Interviewer: The target is a bacterial phosphate transport regulator: MPKFNLMSYIMPPEDKMFFTLFQDSAEICKLSAKLYNEVLETKLTEEKKETALKYRKKGKLSYKLVLKQLNKSFITPIEREDIQYIAVQLNKINKKIVKACLNLEVYHLTEYTEEMKEQALTLVSATEQLGDIIKKFKKVSDVDDITKSNIAMKELETHGDEIHLKAMSELFSGKFDTLDVIKLRDMYKEIENALDACFNVSDTILSVVLKGA

The starting design is a 94-residue minibinder: MNAREVQKLGRDTWQDAWKIIRRGQKAGLSEAEIVELLLVHVNEELARASRLEPEELGKARSGAERPLTIMMFNGLRDYIRAIKEQTLKYRALL

Modelled complex:
């Protein structure tokens, strides 16, 4: 039989809305990351471009709904500033992933580096971990469980830093012409910023849970 | 008492419910026992919030001068009642 979670069950319905919206946003980030990874293994088709634009619209809507709920709710289960920060970062993650995806076409990139592909795989893992920690946050999991998820996200962020350093070294090695250096640097930066924002959400969730402990 | 302080009271009521559940689980209490502790907590917090009643505001020079204050304390009480209602529903499932 399904087991009811006492802590999440007693949460007021309006409070549950914030966590549901965070979950929706994290799911869109994951879908966008998987789409970006798929594009790097194949190519950006018109169909995939339309899908990326749809994910951007869904992420913006989820963000707007969080702001709307904040305006309606006088009492919130966590500080209003933390709710807004998480929502901003989730929207930023999705925005940067979709921008990177569309820039493949805008920059006329025909070849994708090993480091781009490694970044995309790390980003897929980071957005999956993002969904994990938000799920634990929604059901008000133990501090130890949330700490383990935060450590896993930090490891992904560190791995992303390693890929980024490797990518920069290759980029300035003399292998690429100047225009490609500019294009690829911009691509690497967008995904690195998305990875950083994934960790920022994770770290904020841990901070919130520790304040309540 | 300002809006941020009232917001903190509501947030603290919810955060203290987290602590009661976690401490009860670590101590090996049944869900039925934890639910009863939660109801004690919520009823105490509701009683305290009720002592912040707007009746004291009815002595103000103007009946319109405190509508935000009334909304704040009503919001606090409604929030605590929502936790109570969900807790009672959970008890009924046990």
């Amino acid at each position: 039989m399904p087991k009811f979670n006492l802590m999440s069950y007693i949460m007021p319905p309006e409070d549950k809305m914030f966590f549901t919206l965070f979950q929706d946003s994290a799911e869109i980030c994951k879908l966008s990351a998987k789409l970006y990874n798929e594009v790097l293994e194949t190519k950006l088709t018109e169909e995939k471009k339309e899908t990326a634009l749809k994910y951007r619209k869904k992420g913006k809507l989820s963000y707007k709904l969080v702001l709307k709920q904040l305006n309606k709710s006088f009492i919130t289960p966590i500080e209003r500033e933390d709710i807004q920060y998480i929502a901003v970062q989730l929207n930023k993650i999705n925005k940067k992933i979709v921008k990177a995806c569309l820039n493949l076409e805008v920059y006329h990139l025909t070849e994708y580096t090993e480091e781009m592909k490694e970044q995309a795989l790390t980003l897929v893992s980071a957005t999956e971990q993002l969904g994990d920690i938000i799920k634990k946050f929604k059901k008000v999991s133990d501090v130890d469980d949330i700490t383990k998820s935060n450590i896993a996200m930090k490891e992904l962020e560190t791995h992303g830093d390693e890929i980024h350093l490797k990518a920069m070294s290759e980029l300035f090695s003399g292998k690429f012409d100047t225009l490609d250096v500019i294009k690829l640097r911009d691509m690497y930066k967008e995904i690195e910023n998305a990875l950083d924002a994934c960790f920022n959400v994770s770290d904020t969730i841990l901070s919130v849970v520790l304040k309540g402990a | 008492m300002n809006a941020r302080e009232v917001q903190k009271l509501g947030r603290d009521t919810w955060q203290d419910a987290w602590k009661i559940i976690r401490r009860g689980q670590k101590a090996g209490l049944s869900e039925a026992e934890i639910v009863e502790l939660l109801l004690v907590h919520v009823n105490e917090e509701l009683a305290r919030a009720s002592r912040l009643e707007p009746e004291e505001l009815g002595k103000a020079r103007s009946g319109a001068e405190r509508p935000l204050t009334i909304m704040m304390f009503n919001g606090l009480r409604d929030y605590i009642r929502a936790i109570k209602e969900q807790t009672l529903k959970y008890r009924a499932l046990l």

Where do they meet?

Designer: Mainly along the binder's helices 1 and 3. They cover the target's largely hydrophobic N-terminal stretch and its loop from F74 to E79, and reach target V140 and D142. Every structure and outcome here is a computed prediction, not a measurement.

Interviewer: Each mutant is made from the incumbent, the best binder so far. Would you expect I21→W/Y90→E to loosen the hold?

Designer: Yes, the predicted hold loosens greatly. Binder I21 in helix 1 rests on target L6 and M7, while binder Y90 in helix 3 covers target F4, L6 and Y9. The mutant has no reliable placement, perhaps because it brings both bulk and charge to this greasy patch.

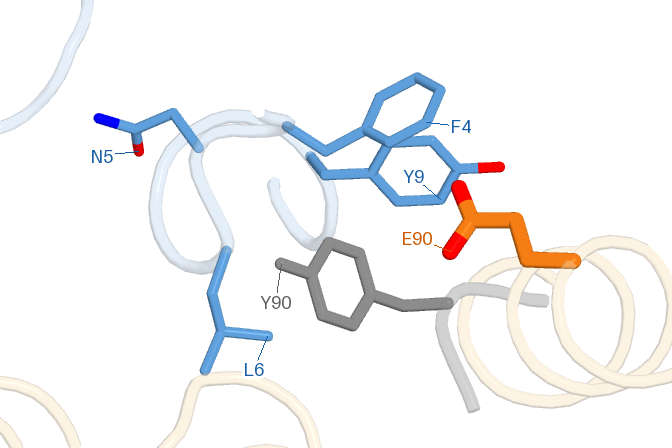
Y90→E laid onto the earlier pose, with the old side chain gray, the new one orange, and target F4, L6 and Y9 blue. Throughout, dashed lines are the polar contacts of just the one model drawn; the text follows the consensus of the predictions, so the two can differ.

Interviewer: If R22→L/T87→F/Y90→F were the only difference, would binding remain the same?

Designer: No, it is predicted to decrease. Binder F87 gains contact with target I10, but leucine gives up the salt bridge to target D142, and binder F90 lacks the hydroxyl for bonding to target F4's backbone. Binder W14 and L38 also lose target I10. No single cause stands out.

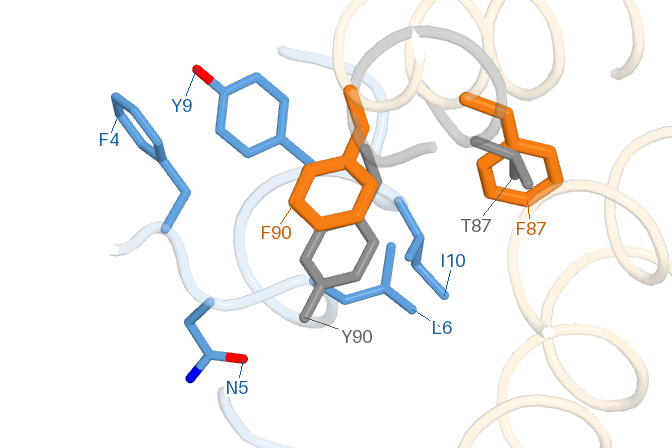
Y90→F and T87→F beside target F4, L6, Y9 and I10.

Interviewer: Tell me whether R11→P/K89→A gains or loses affinity.

Designer: It loses much predicted affinity. Binder R11 lies along target P77, I78 and E79, and binder K89 against target Y9. Both long side chains go, proline probably disrupts helix 1, and no convincing complex emerges.

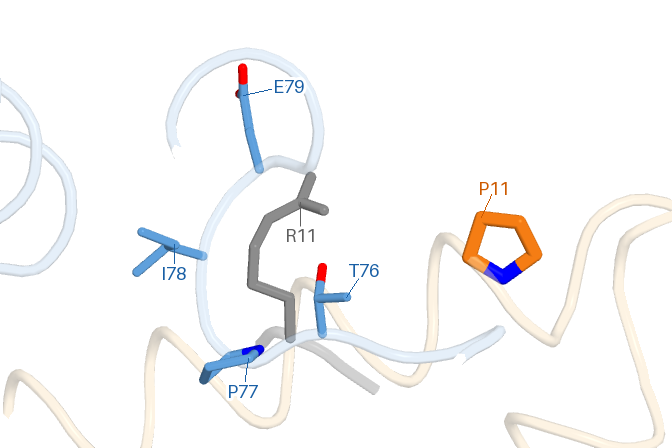
R11→P laid onto the earlier pose, near target T76 to E79.

Interviewer: Is W18→F/S50→D a stronger or weaker binder than the incumbent?

Designer: Stronger, by prediction, so both mutations carry forward. The smaller ring in helix 1 still meets target M7 and V140, while binder position 50 in helix 2 makes no lasting contact either way. The contacts don't explain the gain.

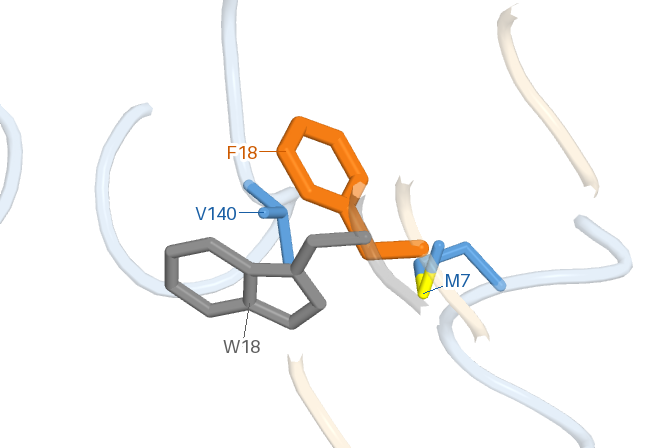
W18→F beside target M7 and V140.

Interviewer: Would Q7→L/R22→W/I34→F be a stronger or weaker candidate?

Designer: Much weaker, the prediction suggests, with no settled pose. Binder Q7 hydrogen-bonds to target F74's backbone, which a leucine side chain cannot do. The new rings may also fit poorly where binder R22 grazes target D142 and binder I34 meets target L6.

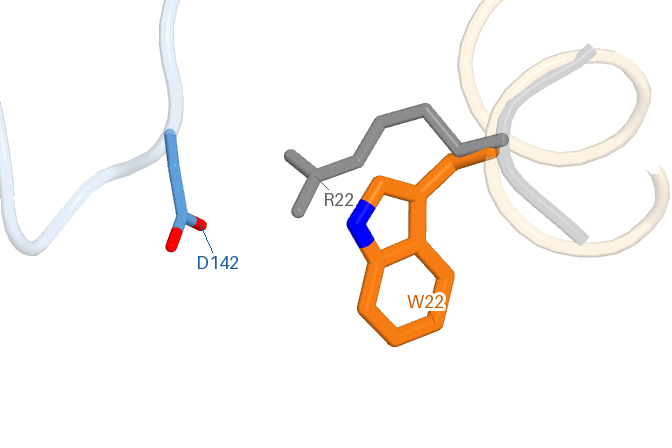
R22→W laid onto the earlier pose, near target D142.

Interviewer: Can F18→H/R22→D out-bind the incumbent?

Designer: No, it is predicted to fall far short, and its placement is uncertain. Histidine is a more polar partner for target M7 and V140, and aspartate puts a negative charge near target D142. Either could hurt.

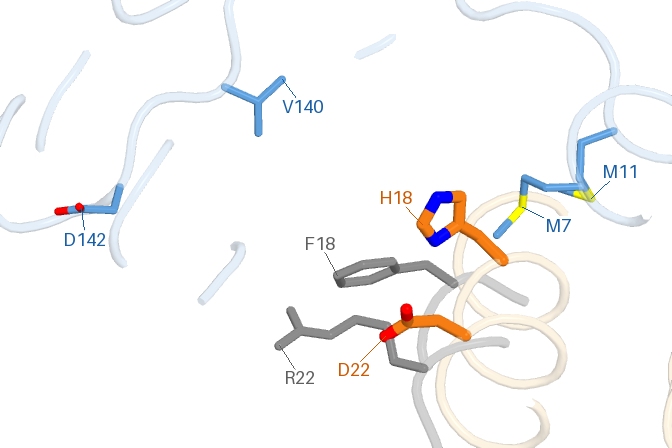
F18→H and R22→D with target M7, M11, V140 and D142.

Interviewer: Would you expect Q7→A/Y79→V/I83→A to loosen the hold?

Designer: Yes, the modelled hold loosens sharply, leaving no dependable pose. In the incumbent, Y79 and I83 of helix 3 both press on target P12, and the tyrosine hydrogen-bonds to target D15. Shortening them probably hollows out that patch, while alanine also forfeits binder Q7's bond to target F74.

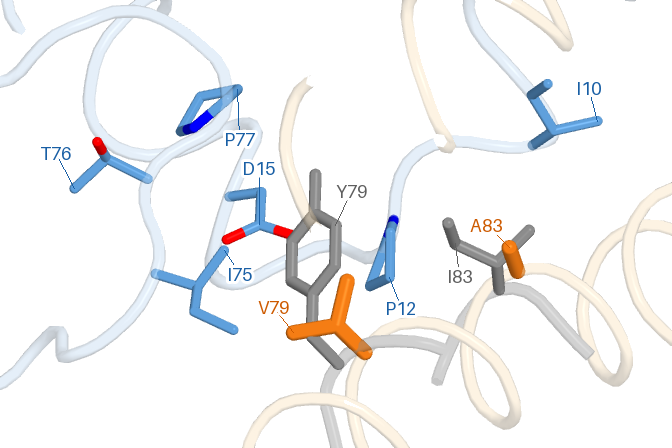
Y79→V and I83→A with target I10, P12, D15 and I75.

Interviewer: With only L76→D/Y79→F changed, would binding stay the same?

Designer: No, computed binding drops steeply, and the pose is unresolved. Binder L76 lightly brushes target F74 and I75, hydrophobic neighbors likely to suit aspartate badly. Phenylalanine keeps binder Y79's ring but cannot hydrogen-bond to target D15.

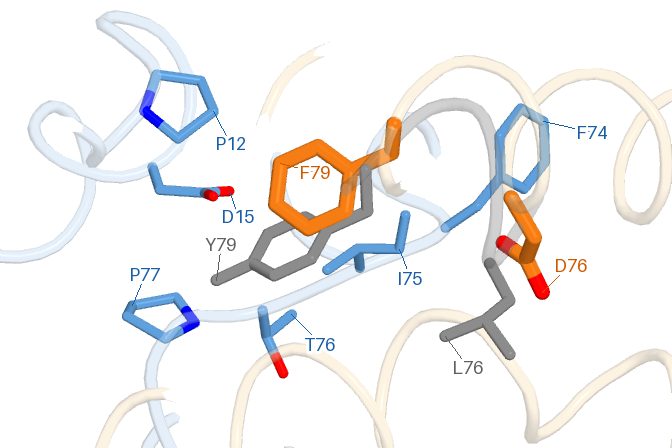
Y79→F and L76→D with target P12, D15, F74 and I75.

Interviewer: Does E31→V/Q86→R/Y90→F gain or lose affinity?

Designer: Neither; predicted affinity is about unchanged, so the incumbent stays. Binder R86 keeps glutamine's bond to target Y9's backbone, though it nears the like charge of target K16. Binder positions 31 and 34 lose touch with target L6. Binder F90 still covers target L6 and Y9, suggesting the hydroxyl is dispensable here.

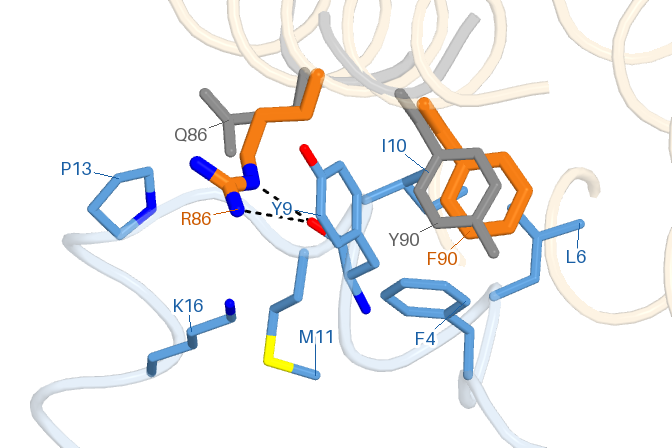
Q86→R and Y90→F with target L6, Y9, I10 and K16.

Interviewer: Is V6→I/Q86→R stronger or weaker than the incumbent?

Designer: Neither, it is predicted about on par and isn't kept. Isoleucine in helix 1 meets target F74 just as valine does. Binder R86 lies against target Y9 and I10, which may offset any repulsion from target K16.

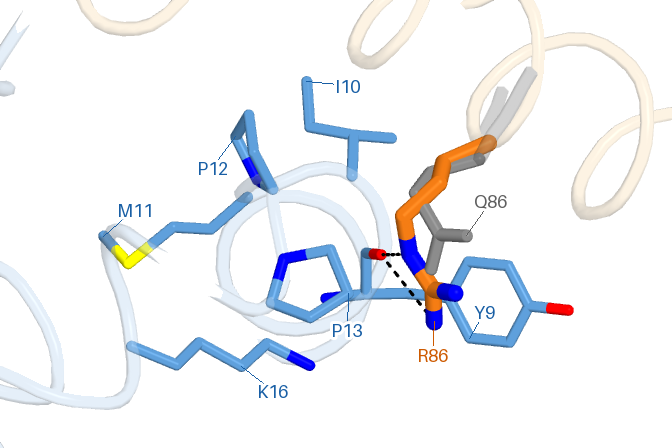
Q86→R beside target Y9, I10 and K16.

Interviewer: Would R11→A/E31→P make a stronger or weaker candidate?

Designer: Far weaker, it seems from the prediction. Where binder R11 stretches along target P77 to E79, alanine only skims the loop. That lost reach is a plausible cause, though proline also drops a faint contact with target L6 and might disturb helix 2.

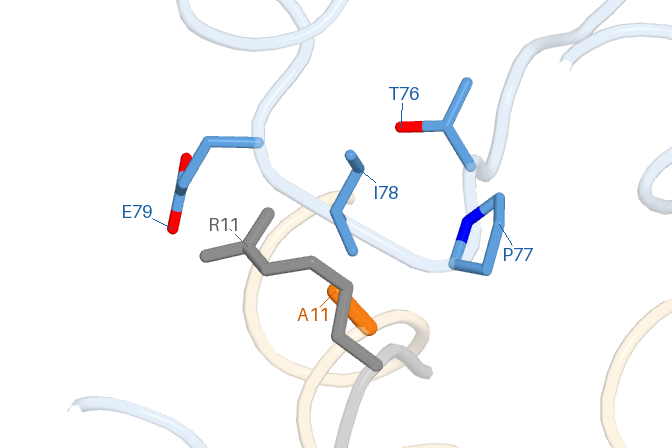
R11→A beside target T76 to E79.

Interviewer: Can F18→E/L76→W/Y90→M out-bind the incumbent?

Designer: No, its computed binding falls far short, without a trustworthy pose. Glutamate brings charge to target M7 and V140, tryptophan may crowd target F74 and I75, and methionine replaces the ring facing target L6 and Y9. Their effects can't be separated.

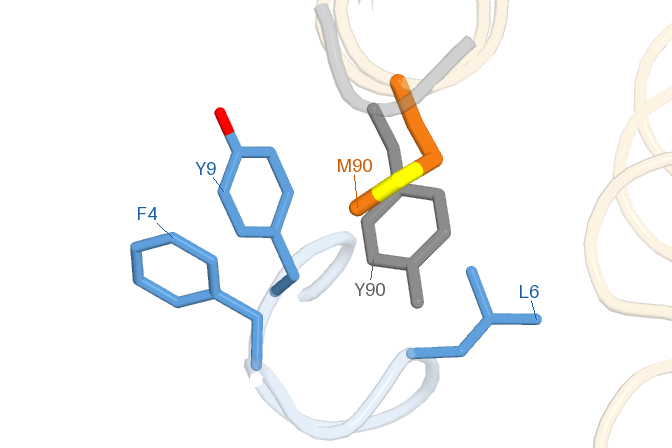
Y90→M laid onto the earlier pose, near target F4, L6 and Y9.

Interviewer: Would you expect R11→E/Q15→M/Y90→R to loosen the hold?

Designer: Yes, the predicted hold is far looser, with no clear docking. Binder position 11 turns negative beside target E79, and arginine brings charge to target L6 and Y9. Both look costlier than replacing binder Q15, which only grazes target P77 and G212.

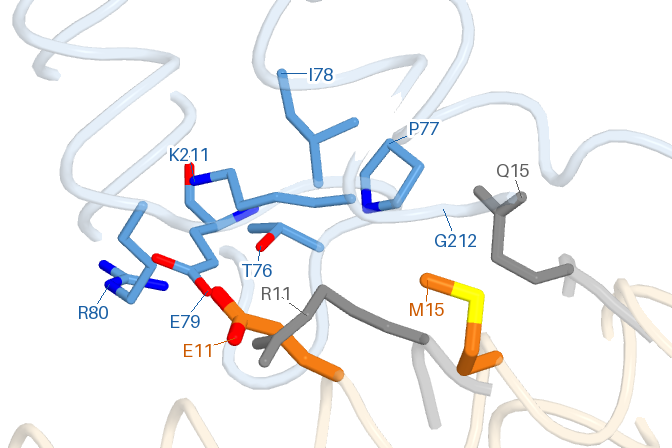
R11→E and Q15→M laid onto the earlier pose, near target P77, E79 and G212.

Interviewer: If W14→L/E31→D/V42→L were the only difference, would binding remain the same?

Designer: No, it is predicted to increase greatly, making this the incumbent. Leucine in helix 1 keeps target P77 but gives up target I10 and M11. Meanwhile binder F18 and I83 gain target I10, and binder L76 settles on target I75, although some contacts go, including binder Q86's bond to target Y9.

Perhaps the smaller side chain lets its neighbors close in. In helix 2, D31 hardly reaches target L6 and L42 has no stable target contact, but either could contribute.

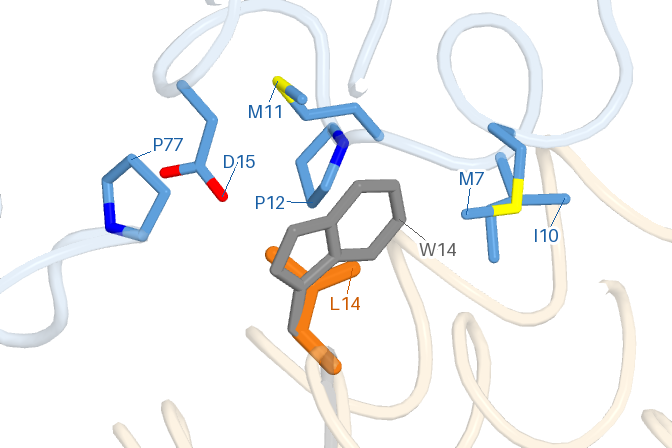
W14→L with target I10, M11 and P77.

Interviewer: Tell me whether G10→W/F18→T/A82→Y gains or loses affinity.

Designer: It loses heavily in predicted affinity and can't be placed reliably. Binder G10 sits near target I75 and binder A82 against target P12, where large rings may not fit. Threonine probably can't span target M7, I10 and V140 as binder F18 does.

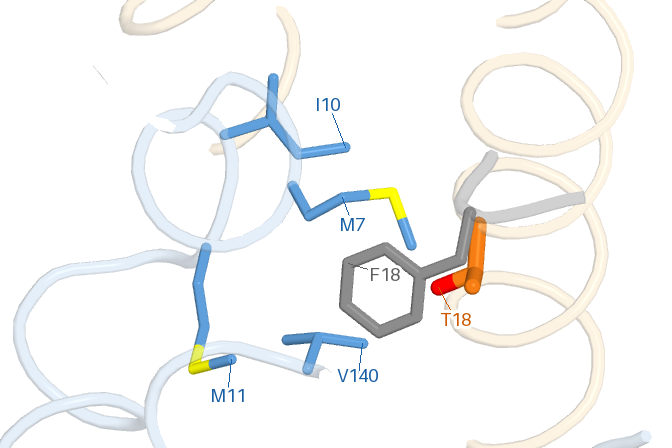
F18→T laid onto the earlier pose, near target M7, I10 and V140.

Interviewer: Is G10→A/L14→I/Y79→F a stronger or weaker binder?

Designer: Weaker, as modelled. Alanine gains contact with target I75, but isoleucine trades target P77 for M11, and binder L76 loses target I75. Binder F79 loses both the hydrogen bond to target D15 and contact with target P12. The hydroxyl may matter, though it never changes alone.

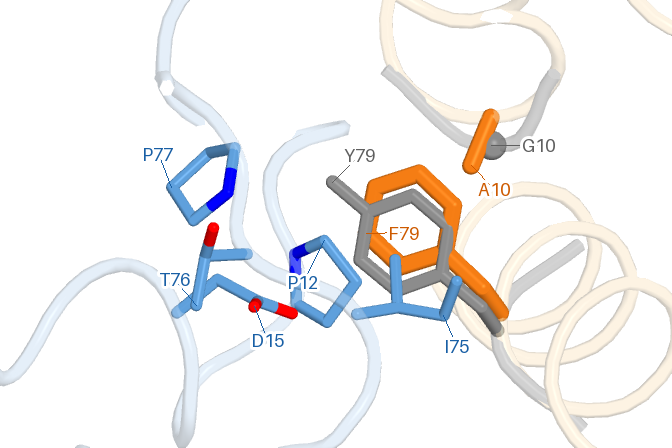
Y79→F and G10→A with target P12, D15 and I75.

Interviewer: Would Q15→R/I70→R/Q86→E be a stronger or weaker candidate?

Designer: Neither; it seems equivalent in the prediction, and the incumbent stays. Binder E86 adds a salt bridge to target K16, binder R15 meets target G212, and binder R70 makes no consistent contact. The new charge pair may barely repay the cost of shedding water.

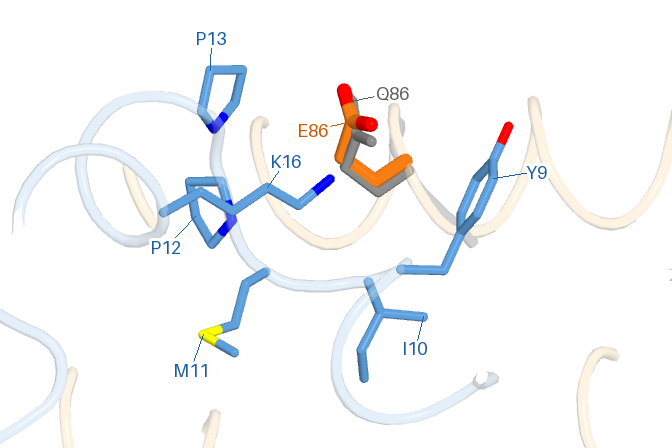
Q86→E beside target I10, P13 and K16.

Interviewer: Which design is best overall?

Designer: The one carrying W14→L/W18→F/E31→D/V42→L/S50→D. It has a confidently modelled interface and is predicted to bind far better than the start.

Its sequence is: MNAREVQKLGRDTLQDAFKIIRRGQKAGLSDAEIVELLLVHLNEELARADRLEPEELGKARSGAERPLTIMMFNGLRDYIRAIKEQTLKYRALL

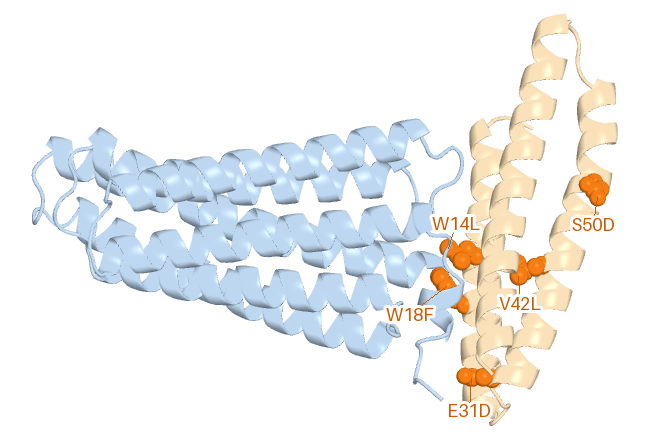
The final complex, with the target pale blue, the binder pale orange and the mutated side chains as orange spheres.

Interviewer: What does this target want from a binder?

Designer: The predictions favor well-fitted hydrophobic cover for its N-terminal stretch. Binder F18, I21 and I83 gather around target I10, binder I34 and L38 meet target L6, and an aromatic ring at binder position 90 joins L93 against target Y9. Moderate size seems to suit helix 1, with leucine at 14 and phenylalanine at 18, though each arrives alongside other mutations.

They also favor keeping binder Q7 for target F74's backbone, the long binder R11 along target T76 to E79, binder L76 on target I75, and binder Y79 for target P12 and D15. Binder position 86 is permissive, accepting glutamine or either charge.

As for what to avoid, the combined mutations point to polar residues at binder position 18, charges at 76 or 90, a short or acidic residue at 11, trimming 79 and 83, and large rings at 10, 21 or 82.